Target, general transcription and DNA repair factor IIH subunit TFB5 from an unclassified Rotaria: MVNVVKGSLIKCDPAVKQYLVYLDETLAFGEKFILHNLDEQHLFVQTSAVPMIKEKLQEQIDKISYDSAQTK

Starting minibinder: DGVYLIWLVIQPDGTFLMVVRYENGRPVLRGRAYPDYRNNSFRFRYVRLPGVSLRELRRVARMVERPLAVLLRAKAQ

Backbone model:
Amino acid sequence: MVNVVKGSLIKCDPAVKQYLVYLDETLAFGEKFILHNLDEQHLFVQTSAVPMIKEKLQEQIDKISYDSAQTK
Amino acid sequence: DGVYLIWLVIQPDGTFLMVVRYENGRPVLRGRAYPDYRNNSFRFRYVRLPGVSLRELRRVARMVERPLAVLLRAKAQ
Repeated sequence: MVNVVKGSLIKCDPAVKQYLVYLDETLAFGEKFILHNLDEQHLFVQTSAVPMIKEKLQEQIDKISYDSAQTK
Repeated sequence: DGVYLIWLVIQPDGTFLMVVRYENGRPVLRGRAYPDYRNNSFRFRYVRLPGVSLRELRRVARMVERPLAVLLRAKAQ
């Protein structure tokens, strides 16, 4: 019997981790993606979720940057 | 903030084969984790990979071993 466990280890600030936990709890990506909550700065997540996680975090960064840029 | 790809294979004898890669897929750690039933813990042994210095290996190992131990313990149950 072969048991294979695959995933991505994410190290992040606790505030970022809290946001990711919120996304997981609200099923923001349509499904649970956190496999294990390891410690205050580490999550083990489905690897398929990593691009969506990065996109969601980037949207927050871009939103802040866009607002600051004051474009016409 | 770092993102590492983790692949574990749980062996029938209770050991784990491990591959840790950077997000871009380049492997940085390959090795085994052995259960230490006397101490209810794990012992790690690594294989030196081409293009990965001992310094790089030790740096990443220090970053990941603690969260990996938590993960391995959860999977050993």

All structures and binding outcomes here are computer predictions, not measurements.

## Trp7→Glu

Problem: Trp7, in the binder's first strand, rests against target Lys6. Is Trp7→Glu predicted to make a better or a worse binder?

Solution: A better one, and the mutation is kept. Glu7 touches target Val4 as well as Lys6. Its charge may suit the lysine, but no salt bridge appears, so losing the bulky ring may matter more.

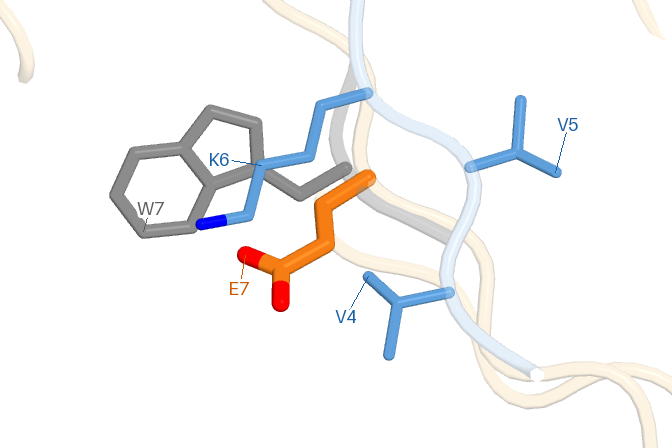
Trp7→Glu, with the old side chain gray, the new one orange, and target Val4, Val5 and Lys6 blue. Only one of the repeated predictions is pictured each time, with dashes for its possible hydrogen bonds; the text follows the consensus of the predictions, so the two can differ.

## Pro67→Asn

Problem: Pro67, in the binder's helix, sits against target Leu9 and His42. True or false: compared with the best design so far, Pro67→Asn changes predicted binding very little?

Solution: False; predicted binding deteriorates sharply. The mutant cannot be placed reliably on the target. Polar asparagine probably substitutes poorly for the rigid, nonpolar ring.

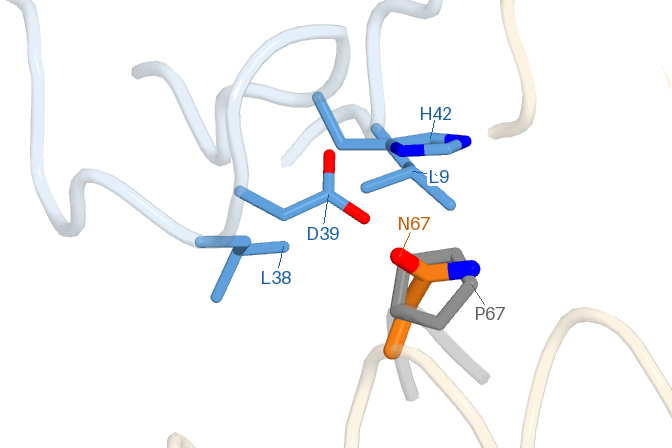
Pro67→Asn beside target Leu9, Leu38, Asp39 and His42.

## Leu5→Met

Problem: Binder strand residue Leu5 only grazes target Gly7, Ser8 and Thr47. Is predicted binding up, down or flat after Leu5→Met?

Solution: Flat, so Leu5 stays. Methionine skims the same residues, suggesting that neither side chain contributes much to the interface.

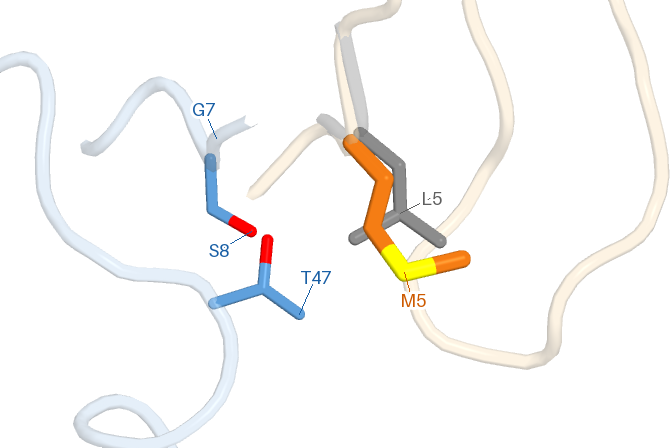
Leu5→Met near target Gly7, Ser8 and Thr47.

## Ile10→Arg

Problem: Binder strand residue Ile10 shares a backbone hydrogen bond with target Asn3. How does Ile10→Arg change binding?

Solution: It boosts predicted binding and is carried forward. Arg10 keeps the bond and also lies against Asn3. Its long, positively charged side chain may account for the gain.

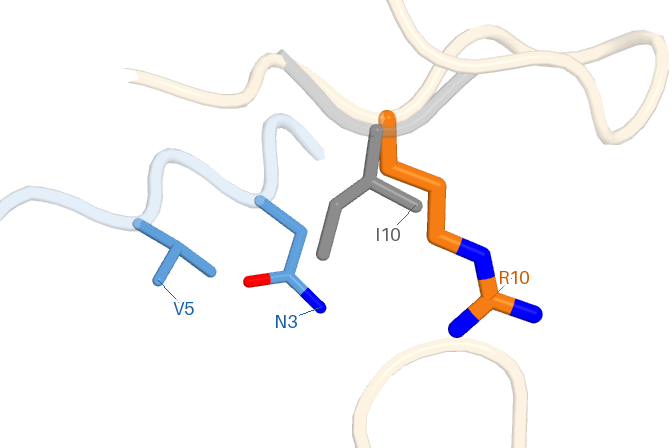
Ile10→Arg with target Asn3 and Val5.

## Leu71→Gly

Problem: Binder helix residue Leu71 nestles against target His36, Leu38 and Phe44. Leu71→Gly would impair predicted recognition of the target: true?

Solution: True, and severely; no dependable bound arrangement emerges. Glycine removes the hydrophobic side chain, probably leaving a gap and destabilizing the helix.

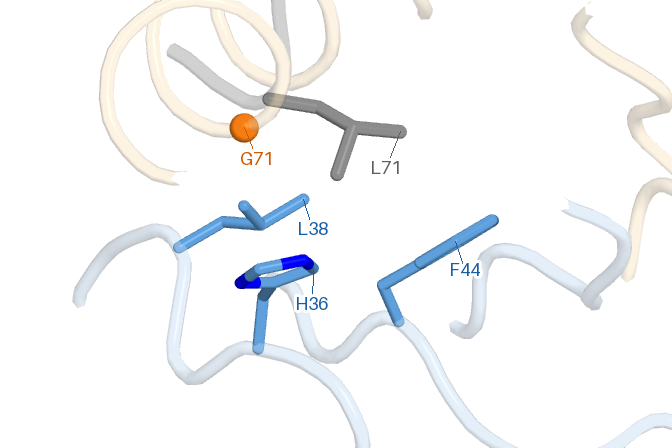
Leu71→Gly facing target His36, Leu38 and Phe44.

## Pro67→Ala

Problem: The binder's helix meets target Leu9 and His42 through Pro67. What does Pro67→Ala do to the interaction?

Solution: It greatly loosens the modelled interaction. Ala67 retains Leu9 but not His42, and binder Lys75 loses its packing and hydrogen bond with target His36. Since asparagine also fares badly, proline's particular shape may help seat the helix.

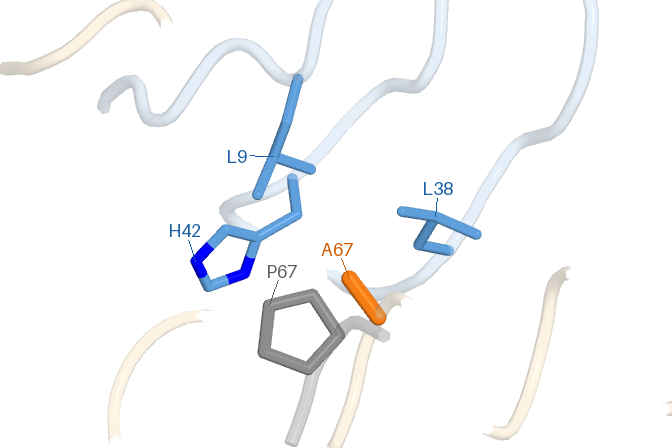
Pro67→Ala beside target Leu9, Leu38 and His42.

## Asp1→Tyr

Problem: Asp1, in the binder's opening loop, touches target Lys11 and Cys12 and lies near Asp13, another negative charge. Is Asp1→Tyr predicted to make a better or a worse binder?

Solution: Neither; it stays comparable and is not kept. Tyr1 removes the charge conflict and touches target Cys12, Lys54 and Leu57, while binder Met63 gains contact with target Lys11. Binder Pro67 loses contact with target Leu9, which may offset these gains.

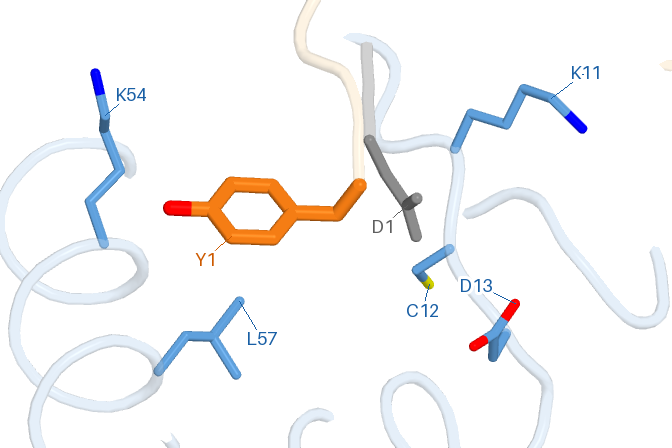
Asp1→Tyr among target Lys11, Cys12, Asp13, Lys54 and Leu57.

## Ile6→Gln

Problem: Binder strand residue Ile6 pairs its backbone with target Gly7 and presses against Leu9 and Phe44. True or false: Ile6→Gln changes predicted binding very little?

Solution: False; predicted binding falls steeply, and the mutant's placement becomes uncertain. A polar amide is probably costly to bury against this hydrophobic patch.

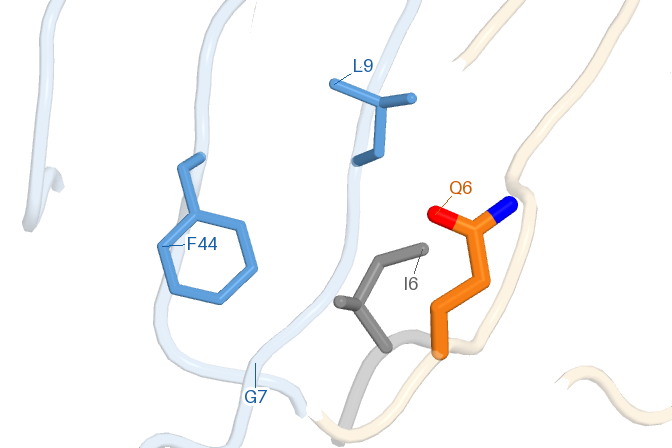
Ile6→Gln overlaid on the earlier design's pose, with target Gly7, Leu9 and Phe44.

## Arg10→Val

Problem: Binder Arg10 meets target Asn3 through packing and a backbone hydrogen bond. Is predicted binding up, down or flat after Arg10→Val?

Solution: Down. Valine keeps both contacts, so they do not explain the drop; the lost length or charge might.

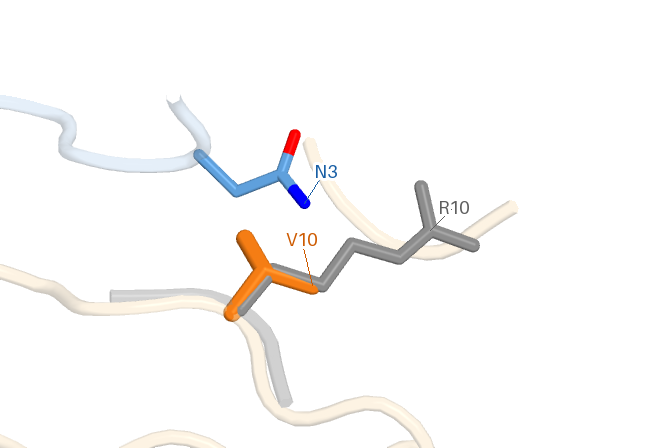
Arg10→Val next to target Asn3.

## Arg10→Gln

Problem: With binder Arg10 still lying against target Asn3, how does Arg10→Gln change binding?

Solution: It erodes predicted binding, although Gln10 keeps the backbone bond and trades packing for another hydrogen bond to Asn3. A fairly long polar side chain seems insufficient, which points toward positive charge.

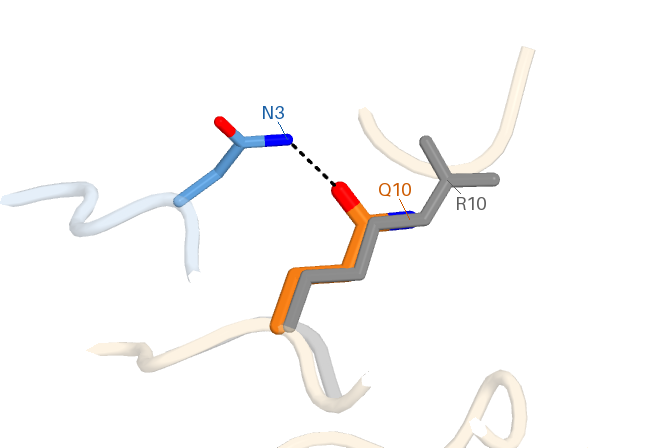
Arg10→Gln next to target Asn3.

## Val70→Phe

Problem: Binder helix residue Val70 leans on target Leu38. Val70→Phe would impair predicted recognition: true?

Solution: True. Phe70 reaches target Asp39 as well as Leu38, but a large nonpolar ring may fit poorly beside that charged residue.

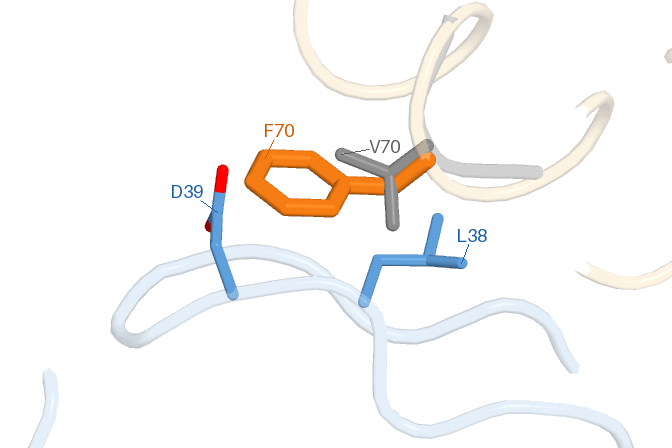
Val70→Phe with target Leu38 and Asp39.

## Asp1→Met

Problem: Binder Asp1 still touches target Lys11 and Cys12, close to the negative Asp13. What does Asp1→Met do to the interaction?

Solution: It tightens the modelled interaction, giving a new best design so far. Met1 settles against target Ile10 and the helix residues Ile53, Lys54 and Leu57. Tyrosine also removes the charge without a net gain, so methionine's flexible fit to this largely hydrophobic surface probably matters.

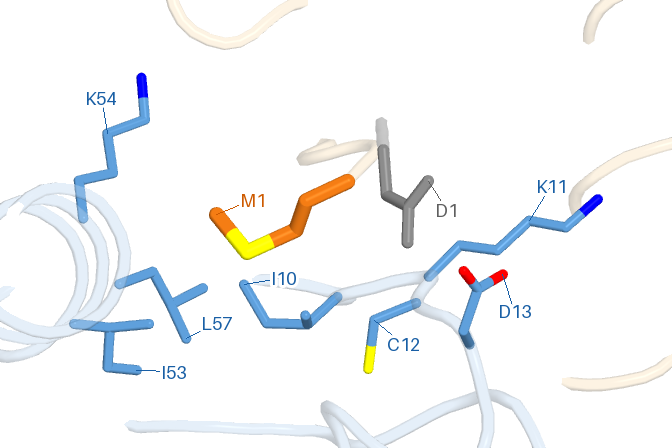
Asp1→Met among target Ile10, Asp13, Ile53, Lys54 and Leu57.

## Glu7→Lys

Problem: Binder strand residue Glu7 rests on target Lys6. Is Glu7→Lys predicted to make a better or a worse binder?

Solution: Neither, so Glu7 stays. Lys7 touches target Val4 and Lys6, while binder Arg66 loses its salt bridge to target Glu40. Since either charge serves, the earlier gain here likely comes from replacing tryptophan.

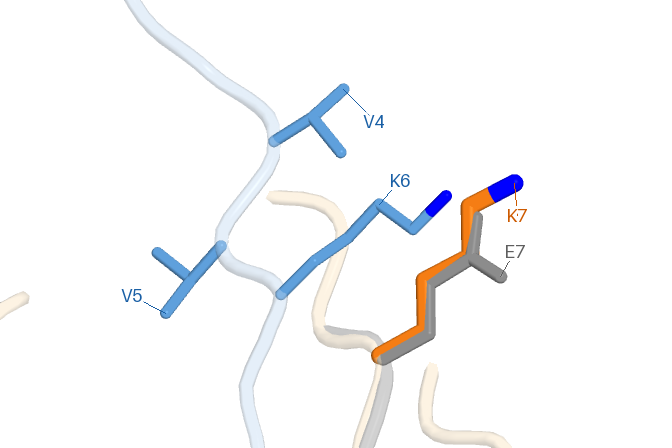
Glu7→Lys beside target Val4, Val5 and Lys6.

## Arg10→Lys

Problem: Binder Arg10 pairs with and leans on target Asn3. True or false: Arg10→Lys changes predicted binding very little?

Solution: True, and Arg10 stays. Lysine preserves both contacts, though the bridge from binder Arg66 to target Glu40 disappears. Positive charge seems to be the useful shared feature, although no acidic partner is evident.

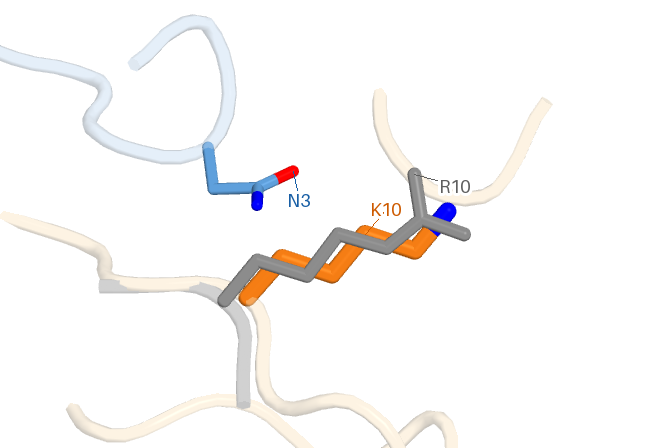
Arg10→Lys next to target Asn3.

## Met63→Glu

Problem: Binder helix residue Met63 just brushes target His42. Is predicted binding up, down or flat after Met63→Glu?

Solution: Flat, and the mutation is set aside. Glu63 makes equally faint contact, probably too peripheral to matter.

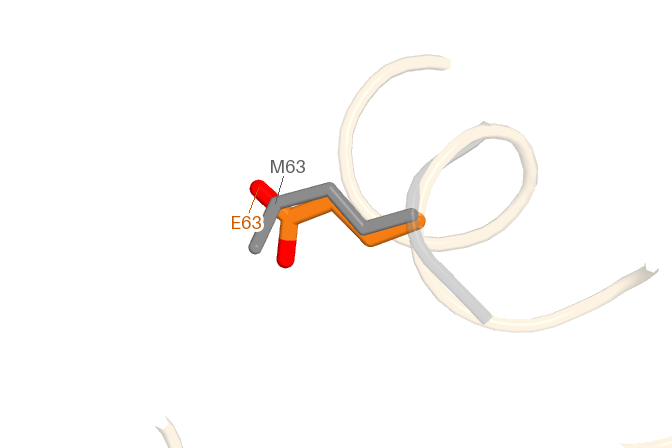
Met63→Glu, with no target residue near enough to show.

## Gly2→Glu

Problem: Binder strand residue Gly2 forms a backbone hydrogen bond with target Lys11. How does Gly2→Glu change binding?

Solution: It leaves predicted binding as is, so Gly2 stays. The backbone bond survives, apparently without needing glycine, while binder Arg66 loses its bridge to target Glu40.

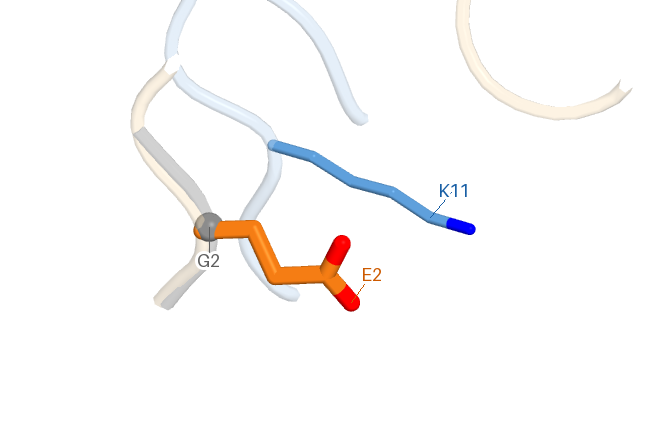
Gly2→Glu beside target Lys11.

## Arg66→Asn

Problem: Binder helix residue Arg66 forms salt bridges with target Asp39 and Glu40. Arg66→Asn would impair predicted recognition: true?

Solution: Not true; predicted recognition holds steady, and Arg66 is retained. Asn66 has no lasting contact with the target, suggesting that the bridges add little, perhaps because water competes for these charges.

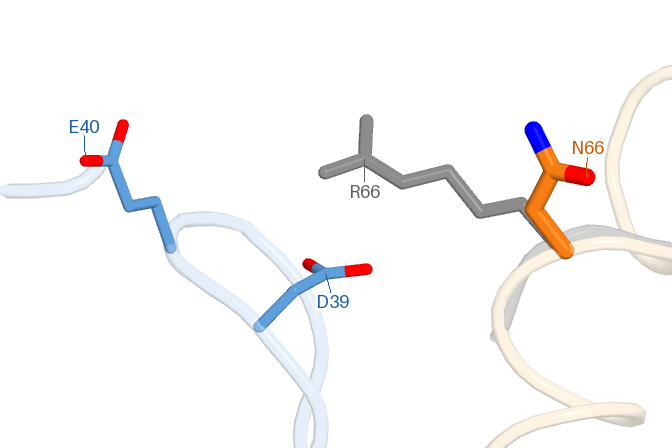
Arg66→Asn with target Asp39 and Glu40.

## Leu54→Glu

Problem: Binder helix residue Leu54 makes no consistent contact with the target. What does Leu54→Glu do to the interaction?

Solution: Nothing notable; the modelled interaction holds, and Leu54 stays. Glu54 does not engage the target either. Binder Arg66 loses its bridge to target Glu40, again at no apparent cost.

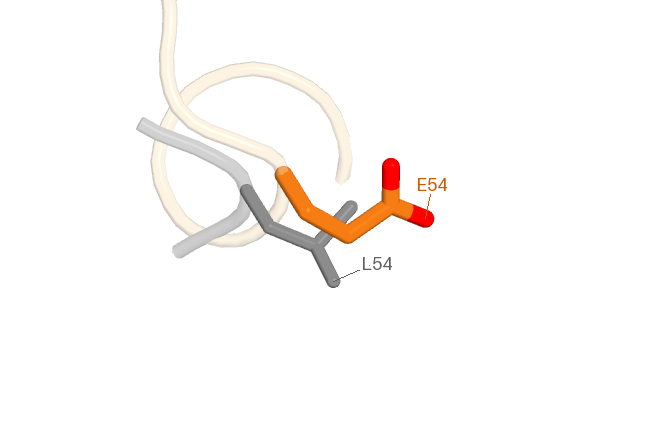
Leu54→Glu, with no target residue near enough to show.

## What the predictions favor

The best design overall carries Asp1→Met/Trp7→Glu/Ile10→Arg and is predicted to bind far better than the start, with a confidently modelled interface.

Its sequence: MGVYLIELVRQPDGTFLMVVRYENGRPVLRGRAYPDYRNNSFRFRYVRLPGVSLRELRRVARMVERPLAVLLRAKAQ

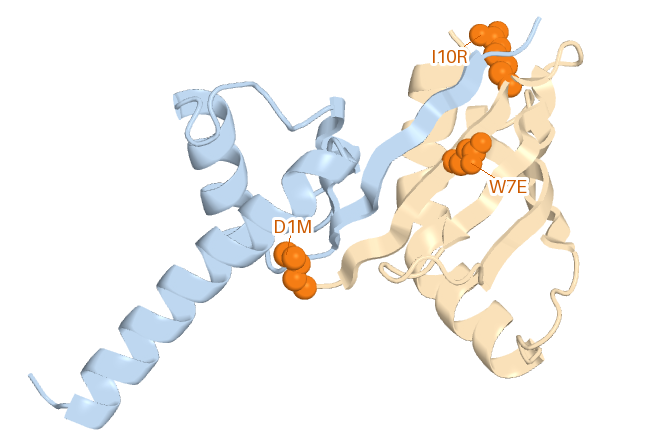
The final complex, with the target pale blue, the binder pale orange, and the side chains from Asp1→Met/Trp7→Glu/Ile10→Arg as orange spheres.

The predictions favor a binder strand whose positions 2, 4, 6, 8 and 10 pair through the backbone with target Lys11, Leu9, Gly7, Val5 and Asn3. Alongside it, binder Ile6, Pro67 and Leu71 appear to carry the packing over target Leu9, His36, Leu38, His42 and Phe44. That surface favors hydrophobic side chains at binder positions 6 and 71, proline at 67 and a compact valine at 70.

Elsewhere on the binder, the preferences are a flexible hydrophobic methionine at 1, glutamate or lysine over tryptophan at 7, and arginine or lysine at 10. Positions 2, 5, 54, 63 and 66 tolerate the mutations tried. The predictions argue against a polar side chain at 6, a neutral one at 10 or a bulky ring at 70, and strongly against replacing Pro67 or stripping the side chain from Leu71.